Nanobody Substitutions at the Surface of Tsa1p

Q: What is the target?
A: It is Tsa1p from Glomeraceae, a family of fungi that live in partnership with plant roots. The sequence shown may be only one domain of the protein.
Target, Tsa1p: MFSNNVILFKPIPKFDILYVENGLFDDFTFDKYLGKYVVLFFYDIKNNPEVFPDEIITISKNRKIFEELNVVLLAVSNDNVFTLTSLILHNHLIHYEQNPVNLNVNIDFPLLADKNNEIALYFNVWNFKNPHLYQKKVIIINPQGIIKKNFDSSIKKNIDKVIKSIREFKFTDAEDLHRREITRRNRKFDKATS

Q: What is the binder, and where does it sit?
A: It is a nanobody of 116 residues, numbered here straight along the chain.
Starting nanobody: EVQLQASGGGLVQAGGSLRLSCAASRSISSFKAPGWYRQAPGKQRELVASINSNGRTIYPDSVKGRFAISRDNAENTVYLQMNSLKPEDTAVYYCNTVTRSLEAFWGQGTQVTVSS

The two are predicted to dock like this:
């Protein structure tokens, strides 16, 4: 079991997993998301195919805010790629039928198939006593692939804090860039007088 | 709009083989991850094979080692070779593809019946 802070400020590691996005599967690599803030969150698929996970619903309701913030969303479960494909297929069929109960659920972000719990074990979310229970977490990763913050409960509980944290990180990034520019200018001046 | 035509189904004895074909009505050189799905009566449609743009294939454990997906980009055709068929493979088989605009197109199904 990892302590809460052992992975903070470290690069996200490589995982050997598949993901599904918009009906397509591929090998997952974090490299394609570099340059953007990333929110990685855990969810559980319900046994009833007519019920979407609460975390997916929460993300769907807040999609515009994440788009405005230019944030990548990565949804993680311990299901295999075939189960995730079925969830996406179900979502597409509902949208074509225009069912009002489900029209506010749009799965247009990657679903990571962590069937061997590589991601879950790294973030200490996997429960050895009950492997079907995910300890839901939310992880914020910066544009350089560095893990900046985690929340020990679900995205549903933390949605406002996650949005606030990303805004604060982006503000701090802008201040750091400004400070580096001032330092670079001062170094040029010192070299010219020396 | 793309029309997909699945063919090659039929009645076969357990242990036998069938090869399914999925042909597009026009050139689809930009089509992404084509796949084969099946649906048995009273069950949900399930993915049984897919091939991505890098040539990587995926199969569920129920068909792994018995089914093989391939594609012929020059003929705009996707194949599913089914070997060592079992009665539980009995279903209507569908092919699909997804365009760059992420619209899914489904072919007409072809019936595969495996007798014991």
């Amino acid at each position: 079991m990892f302590s809460n802070n052992v992975i903070l400020f470290k690069p996200i590691p490589k995982f050997d997993i598949l993901y599904v996005e918009n009906g397509l599967f591929d090998d997952f690599t974090f490299d394609k998301y570099l340059g953007k803030y990333v929110v990685l969150f855990f969810y559980d698929i319900k046994n009833n195919p007519e019920v979407f996970p609460d975390e997916i619903i929460t993300i769907s309701k807040n999609r515009k805010i994440f788009e405005e913030l230019n944030v990548v969303l990565l949804a993680v479960s311990n299901d295999n790629v075939f189960t995730l494909t079925s969830l996406i297929l179900h979502n597409h069929l509902i949208h074509y039928e225009q069912n009002p109960v489900n029209l506010n659920v749009n799965i247009d972000f990657p679903l990571l198939a962590d069937k061997n719990n590589e991601i879950a074990l790294y973030f200490n979310v996997w429960n050895f006593k009950n492997p079907h229970l995910y300890q839901k977490k939310v992880i914020i990763i910066n544009p350089q692939g560095i893990i900046k913050k985690n929340f020990d409960s679900s995205i549903k509980k933390n949605i406002d804090k996650v949005i606030k944290s990303i805004r604060e990180f982006k503000f701090t990034d802008a201040e750091d860039l400004h400070r580096r520019e001032i330092t670079r200018r001062n170094r040029k001046f010192d070299k010219a007088t020396s | 709009e793309v029309q997909l035509q699945a063919s090659g189904g039929g009645l076969v004895q357990a242990g036998g083989s069938l090869r399914l074909s999925c042909a597009a009505s026009r050139s689809i050189s930009s089509f992404k991850a084509p796949g084969w799905y099946r649906q048995a009566p009273g069950k949900q449609r399930e993915l049984v094979a897919s091939i991505n743009s890098n040539g990587r294939t995926i199969y569920p454990d129920s068909v792994k080692g018995r089914f093989a997906i391939s594609r012929d980009n020059a003929e705009n055709t996707v194949y599913l070779q089914m070997n060592s068929l079992k009665p539980e493979d009995t279903a209507v088989y569908y092919c699909n593809t997804v365009t760059r605009s992420l619209e899914a197109f489904w072919g007409q199904g072809t019936q595969v019946t495996v007798s014991s």
Its modelled site on the target combines a strand carrying Leu24, Phe25, Asp26 and Asp27, a second strand residue, Leu18, and a helix that presents Phe82, Thr85 and Leu89. Asn22 lies in a loop nearby. The surface is thus largely greasy, with an acidic patch at one side. In the nanobody, CDR2 covers Phe25, with Asn52 hydrogen-bonded to Asp26 and Arg56 in a salt bridge with Asp27. CDR1 and CDR3 lie over Leu24 and Asn22.

Q: How firm is this knowledge?
A: Every structure and every outcome here is computed; no experiment has tested whether any of these nanobodies binds. Each candidate is compared with the parent sequence, meaning the best design so far.

1. Q: Predict the outcome of Tyr59 to Ser, in CDR2, on complex formation with the target.
A: Predicted to leave complex formation essentially unaffected, so the parent sequence stays as it is. Tyr59 makes only slight contact with the target's Phe82, and Ser59 does the same. The nanobody's Lys32 loses its contact with Leu24, at no clear predicted cost. A likely reason is that the large aromatic ring was contributing little here, so a small polar side chain can replace it.

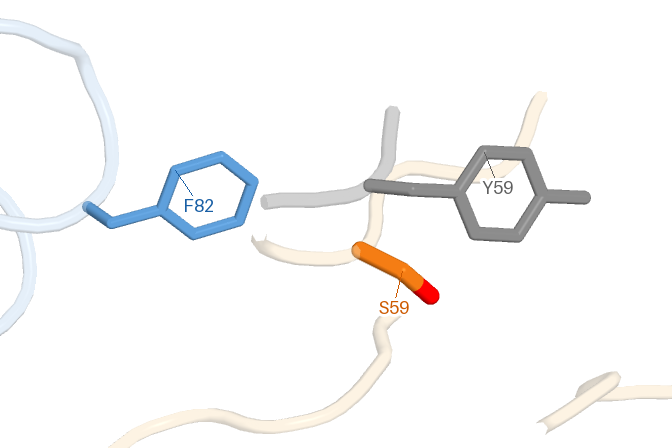
Close-up of Tyr59 to Ser near the target's Phe82, with the old side chain in gray, the new one in orange and the target in blue. Only one of the repeated predictions is pictured each time, with dashes for its possible hydrogen bonds; only those that persist from model to model count as bonds in the text.

2. Q: Would Ile58 to Phe, in CDR2, be a gain or a loss for binding to the target?
A: A loss, by prediction, and the parent sequence is kept. Ile58 rests against Phe25 and Phe82 of the target, bridging strand and helix. With Phe58 the model finds no placement it can trust, so there are no new contacts to compare. The probable problem is size: phenylalanine is just as greasy as isoleucine, but bulkier, in a spot that already holds two aromatic rings.

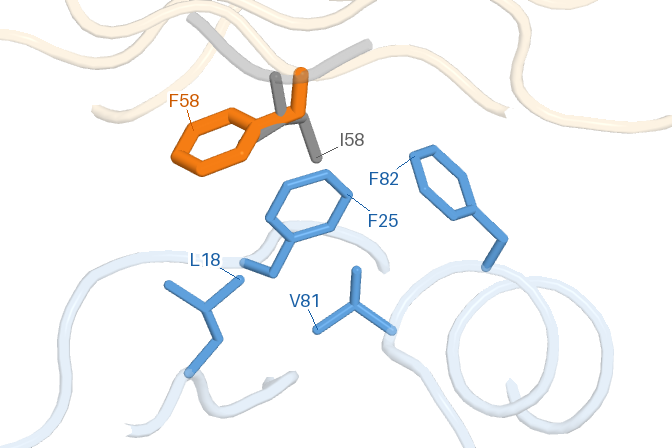
Close-up of Ile58 to Phe with the target's Leu18, Phe25, Val81 and Phe82.

3. Q: Classify the variant with Asn52 to Asp, in CDR2, and Leu102 to Phe, in CDR3, as affinity-enhancing, affinity-reducing, or neutral toward the target.
A: Affinity-reducing, as predicted, so neither substitution is carried forward. In the parent sequence Asn52 lies against Phe25 and hydrogen-bonds to Asp26, while Leu102 touches Asn22. The candidate yields no dependable pose. Asp52 would bring a negative charge towards the target's own Asp26, and repulsion there is a reasonable suspicion. The two changes came together, however, so the share of each is unknown.

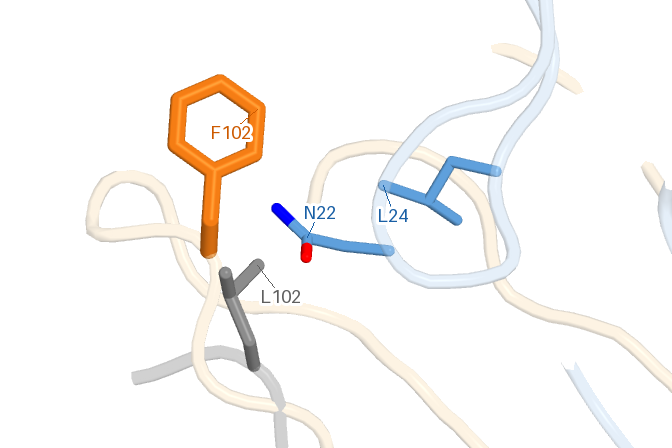
Close-up of Leu102 to Phe with the target's Asn22 and Leu24.

4. Q: Could Ser50 to Leu together with Ile51 to Leu, both in CDR2, weaken the interaction with the target?
A: Yes, the pair likely weakens it, and the parent sequence stands. Ser50 sits directly against Phe25, and Ile51 only grazes the same ring. Once both are leucine, the predicted complex loses its definition. Ile51 to Leu changes shape more than character, whereas Ser50 to Leu puts a much larger side chain against Phe25. Crowding at position 50 is therefore a plausible cause, though this candidate cannot separate the two.

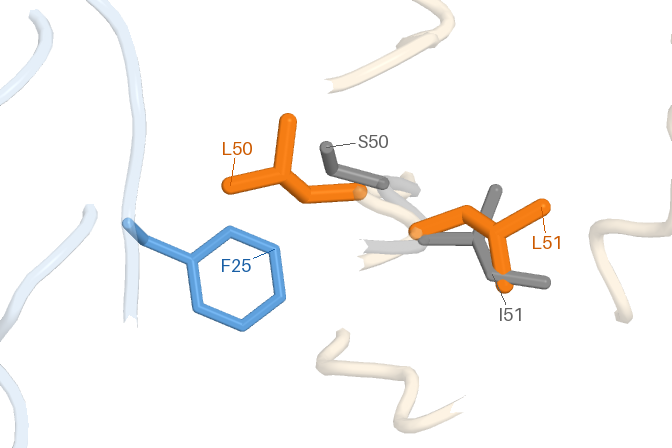
Close-up of Ser50 to Leu and Ile51 to Leu near the target's Phe25, with the variant laid onto the earlier design's pose.

5. Q: Would Ala33 to Leu, in CDR1, hurt how this binder sticks to the target?
A: No, it should help, according to the prediction, and Leu33 joins the parent sequence. The contacts do not show why. Ala33 rests against the target's Leu24, while Leu33 has no lasting contact with the target at all. The benefit is real only in the computed comparison, and its source stays open.

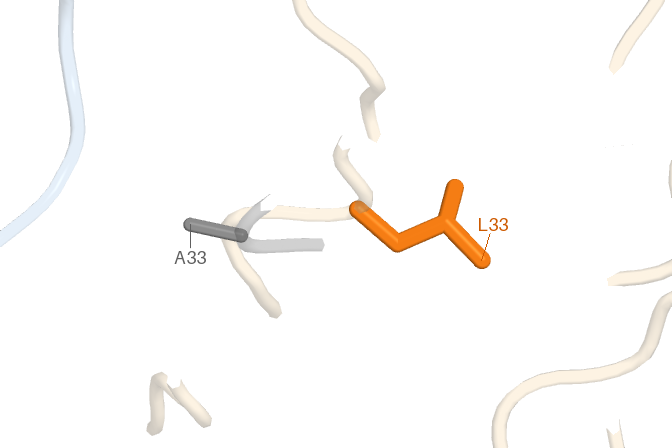
Close-up of Ala33 to Leu, with the old binder laid onto the new pose and no target residue close enough to be drawn.

6. Q: Predict the outcome of Ile51 to Arg together with Thr57 to Arg, both in CDR2, on complex formation with the target.
A: Complex formation is predicted to be strongly favoured, and both arginines enter the parent sequence. Again the contacts explain little. Arg51 grazes Phe25 just as Ile51 did, and position 57 has no stable contact before or after. Leu102 even loses its contact with Asn22. The gain belongs to the pair, since neither arginine is tried alone here.

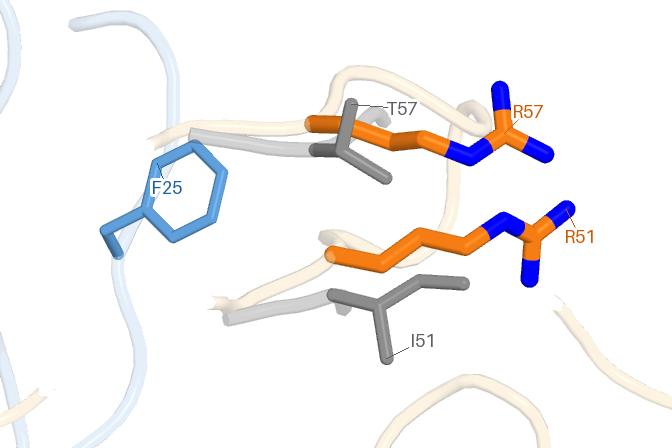
Close-up of Ile51 to Arg and Thr57 to Arg near the target's Phe25.

7. Q: Would Arg56 to Ile, in CDR2, be a gain or a loss for binding to the target?
A: A large loss, by prediction, and Arg56 is retained. In the parent sequence Arg56 lies along Leu18 and Phe25 and forms a salt bridge with the target's Asp27. The isoleucine version gives no trustworthy pose. Isoleucine could still suit the greasy neighbours, but it carries no charge to pair with Asp27, which probably matters in this setting.

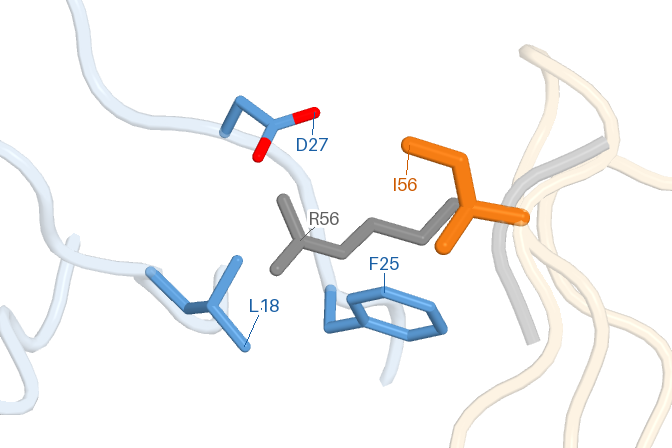
Close-up of Arg56 to Ile with the target's Leu18, Phe25 and Asp27, with the variant laid onto the earlier design's pose.

8. Q: Classify the variant with Leu33 to Gln, in CDR1, and Arg56 to Ile, in CDR2, as affinity-enhancing, affinity-reducing, or neutral toward the target.
A: Affinity-enhancing, as predicted, so Gln33 and Ile56 both join the parent sequence. The nanobody shifts on the target. Gln33 now hydrogen-bonds to the backbone of Gly23 and Phe25 and rests on Leu24 and Phe25, where Leu33 had no stable contact. Ile56 gives up the salt bridge but covers Leu18, Phe25 and Asp26. Hydrogen bonds also appear from Gln44 to His90, Asn52 to the backbone of Phe25, and Asn54 to Asp26, while Leu47 leaves Thr85 and Trp106 leaves Leu89. Because Ile56 fared badly beside Leu33, its value seems to depend on its partner; Gln33 has not been tried without it.

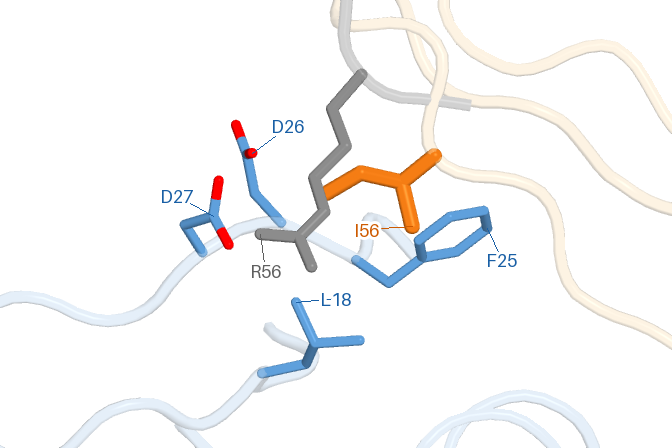
Close-up of Arg56 to Ile with the target's Leu18, Phe25, Asp26 and Asp27.

9. Q: Could Asn54 to Lys, in CDR2, together with Ala104 to Gln, in CDR3, weaken the interaction with the target?
A: Yes, it likely weakens it, and the parent sequence is unchanged. On paper the new contacts look attractive: Lys54 forms salt bridges with Asp26 and Asp27 in place of Asn54's hydrogen bond to Asp26, and Gln104 rests on Leu89 and hydrogen-bonds to its backbone, where Ala104 only brushed Leu93. Yet Gln44 loses its hydrogen bond to His90, Leu102 leaves His92, and Trp106 leaves Leu93. The local gains may not repay those losses, and the pair leaves the blame undivided.

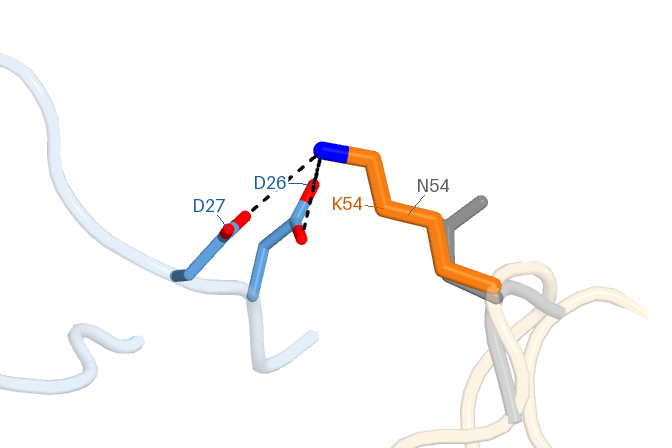
Close-up of Asn54 to Lys with the target's Asp26 and Asp27.

10. Q: Would Ser50 to Thr together with Ile58 to Phe, both in CDR2, hurt how this binder sticks to the target?
A: Yes, it's predicted to hurt badly, and neither is kept. Ser50 lies against Phe25, and Ile58 touches Phe25, Phe82 and Thr85. The candidate has no reliable modelled pose. Phe58 alone was already predicted to be unfavourable in the starting design, so its bulk is again a fair suspect. Thr50, slightly larger than serine, cannot be judged from this pair.

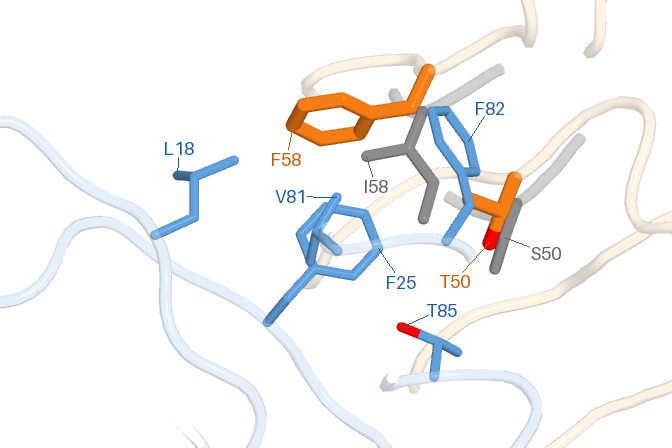
Close-up of Ser50 to Thr and Ile58 to Phe with the target's Leu18, Phe25, Val81, Phe82 and Thr85.

11. Q: Predict the outcome of Ala104 to Gln, in CDR3, on complex formation with the target.
A: Complex formation is predicted to be strongly disfavoured, so Ala104 remains. Alanine makes only marginal contact with the target's Leu93, and with Gln104 alone the model cannot settle the complex. A longer, polar side chain beside a leucine is probably a poor exchange. This isolates one half of the earlier pair with Lys54: Gln104 is predicted to be harmful by itself, even though it found contacts at Leu89 in that company.

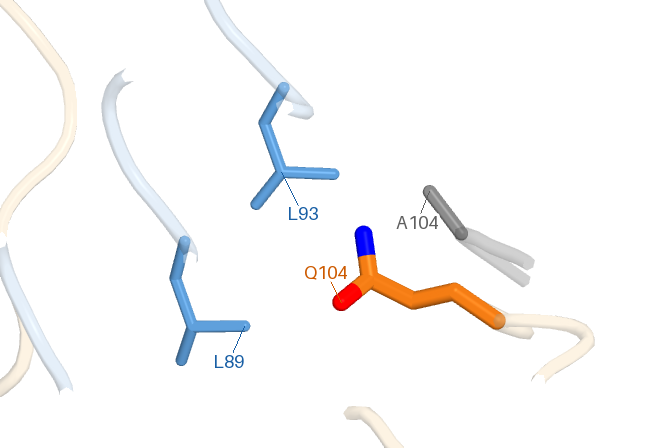
Close-up of Ala104 to Gln with the target's Leu89 and Leu93, with the variant laid onto the earlier design's pose.

12. Q: Would Asn54 to Lys, in CDR2, together with Val98 to Ile, in CDR3, be a gain or a loss for binding to the target?
A: A loss, by prediction, and the parent sequence holds. Lys54 again gains a salt bridge, this time with Asp26 only. Ile98 keeps Val98's contacts with Leu24 and Leu89 but not the one with Gly23. Lys32 picks up Leu24, while the contacts of Gln44 with His90, Leu102 with His92 and Trp106 with Leu93 disappear. An added charge pair evidently does not guarantee a better prediction, though neither substitution is isolated.

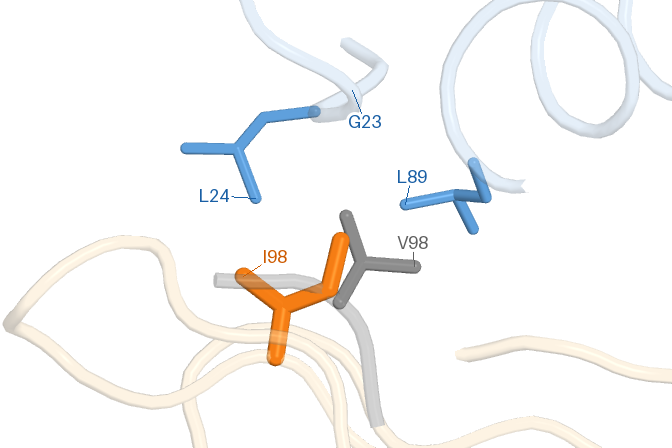
Close-up of Val98 to Ile with the target's Gly23, Leu24 and Leu89, with the old binder laid onto the new pose.

13. Q: Classify the Leu102 to Asn variant, in CDR3, as affinity-enhancing, affinity-reducing, or neutral toward the target.
A: Strongly affinity-reducing, as predicted, so Leu102 stays. It rests against Asn22 and His92 of the target, and the asparagine version has no pose worth trusting. As a single substitution, this speaks directly about the position. The likely reason is that asparagine is smaller and polar, and gives up the greasy surface that leucine offers.

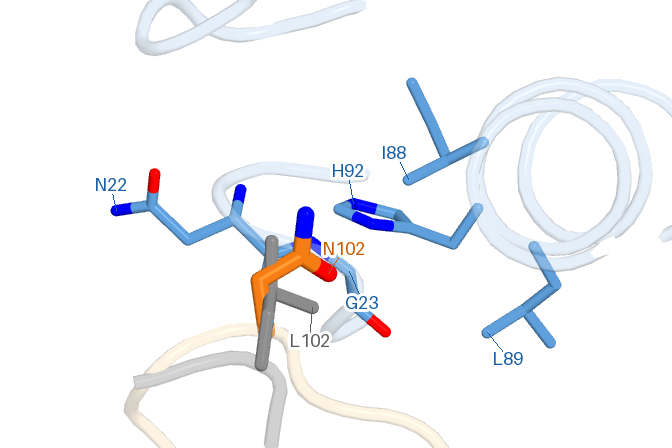
Close-up of Leu102 to Asn with the target's Asn22, Gly23, Ile88, Leu89 and His92.

14. Q: Could Arg51 to Asn together with Tyr59 to Ser, both in CDR2, weaken the interaction with the target?
A: Yes, it likely weakens it by a wide margin, and both are dropped. The changed residues themselves look much as before: position 51 still grazes Phe25, and position 59 still grazes Phe82. The differences lie elsewhere. Lys32 gains Leu24, but Gln44 loses its hydrogen bond to His90 and Leu102 lets go of both Asn22 and His92. Ser59 was predicted to be harmless in the starting design, but that does not settle its effect here, and how the pair causes these losses is unclear.

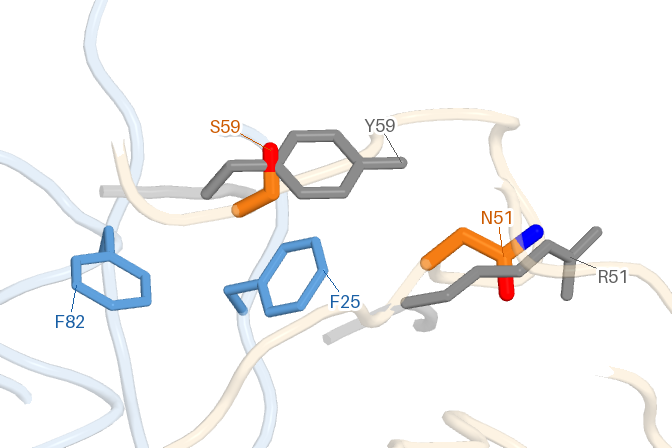
Close-up of Arg51 to Asn and Tyr59 to Ser with the target's Phe25 and Phe82.

15. Q: Would Arg51 to Ile, in CDR2, hurt how this binder sticks to the target?
A: No, likely no real effect, and the parent sequence keeps Arg51. Either side chain only skims Phe25. Lys32 gains Leu24, while Val98 loses Gly23 and Trp106 loses Leu93, and the prediction comes out about even. Since the residue lies at the edge of the contact, its charge probably counts for little in this context.

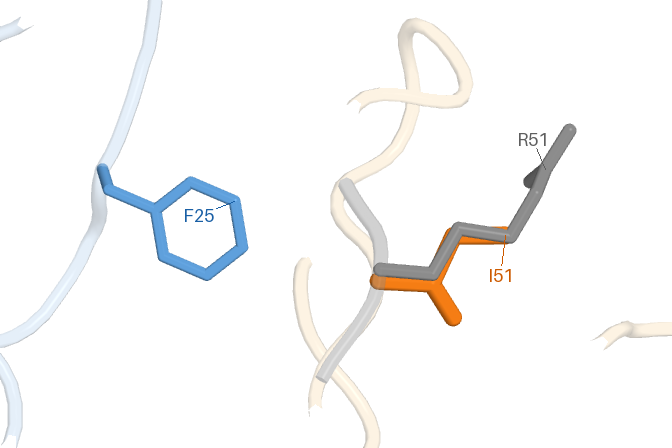
Close-up of Arg51 to Ile near the target's Phe25.

16. Q: Predict the outcome of Asn52 to Ile, in CDR2, together with Val98 to Phe, in CDR3, on complex formation with the target.
A: Complex formation is predicted to be strongly disfavoured, and neither is adopted. Asn52 hydrogen-bonds to Asp26 and to the backbone of Phe25, while Val98 nestles among Gly23, Leu24 and Leu89. No convincing pose survives the double change. Isoleucine's side chain cannot form hydrogen bonds, a probable cost, and Phe98 adds bulk; their shares cannot be separated.

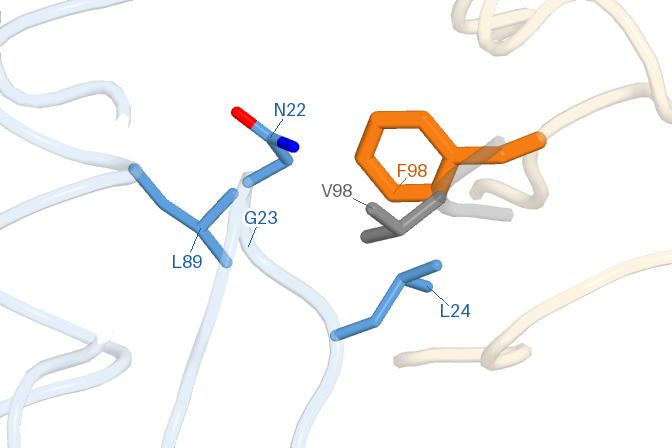
Close-up of Val98 to Phe with the target's Asn22, Gly23, Leu24 and Leu89, with the variant laid onto the earlier design's pose.

17. Q: Would Asn52 to Thr together with Ile56 to Met, both in CDR2, be a gain or a loss for binding to the target?
A: A large loss, by prediction, and the parent sequence is retained. Asn52 holds its hydrogen bonds to Asp26 and the backbone of Phe25, and Ile56 covers Leu18, Phe25 and Asp26. The model offers no credible arrangement for the new pair. Threonine can still hydrogen-bond but is shorter than asparagine, so it may not reach the same partners. Met56 may contribute too.

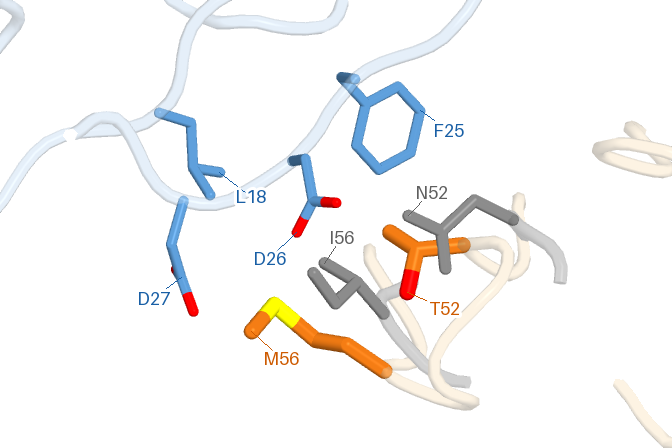
Close-up of Asn52 to Thr and Ile56 to Met with the target's Leu18, Phe25, Asp26 and Asp27.

Q: Which design is the overall best?
A: It is the parent sequence as it stood after Gln33 and Ile56 were added, and it is predicted to be far better than the starting design. It carries four substitutions: Ala33 to Gln, Ile51 to Arg, Arg56 to Ile and Thr57 to Arg.
Final nanobody: EVQLQASGGGLVQAGGSLRLSCAASRSISSFKQPGWYRQAPGKQRELVASRNSNGIRIYPDSVKGRFAISRDNAENTVYLQMNSLKPEDTAVYYCNTVTRSLEAFWGQGTQVTVSS

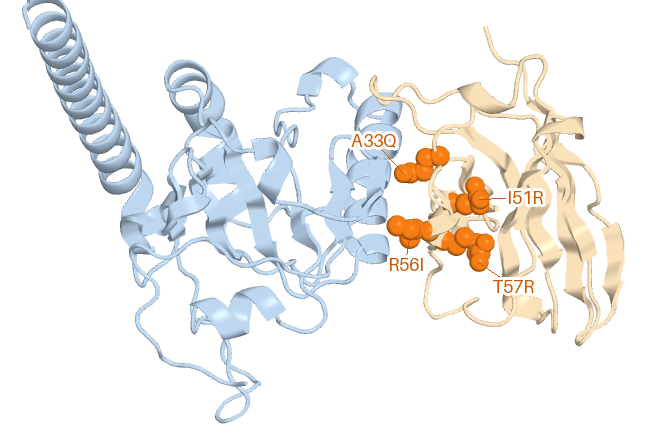
The whole final complex, with the target in pale blue, the binder in pale orange and the side chains that differ from the start as orange spheres.

Q: What does this target want from a binder?
A: The predictions favor a snug, mostly greasy surface with a few well-placed polar groups. At position 58, isoleucine fits between Phe25 and Phe82, and phenylalanine is best avoided. At 102, leucine is preferred; asparagine is clearly disfavored, and phenylalanine did poorly in a pair. Position 104 should stay small, as alanine, rather than become glutamine. Val98 and Ser50 also fill close-fitting spots, but their replacements were only tried in pairs, so the case for keeping them is weaker.

Among the polar positions, Asn52 serves Asp26 and the backbone of Phe25. Aspartate, isoleucine and threonine all fared badly there, though always alongside another change. Gln33 reaches the backbone of Gly23 and Phe25, and it is the setting in which Ile56 is predicted to work; beside Leu33, Ile56 was a large step back. Asn54 is sensibly kept, since lysine gained salt bridges in two pairs and neither was predicted to improve.

Arg51 and Arg57 helped as a pair for reasons the contacts do not reveal, and Arg51 later looked interchangeable with isoleucine. The wider lesson is to judge a substitution by the whole interface, because a new contact in one place can accompany losses in another.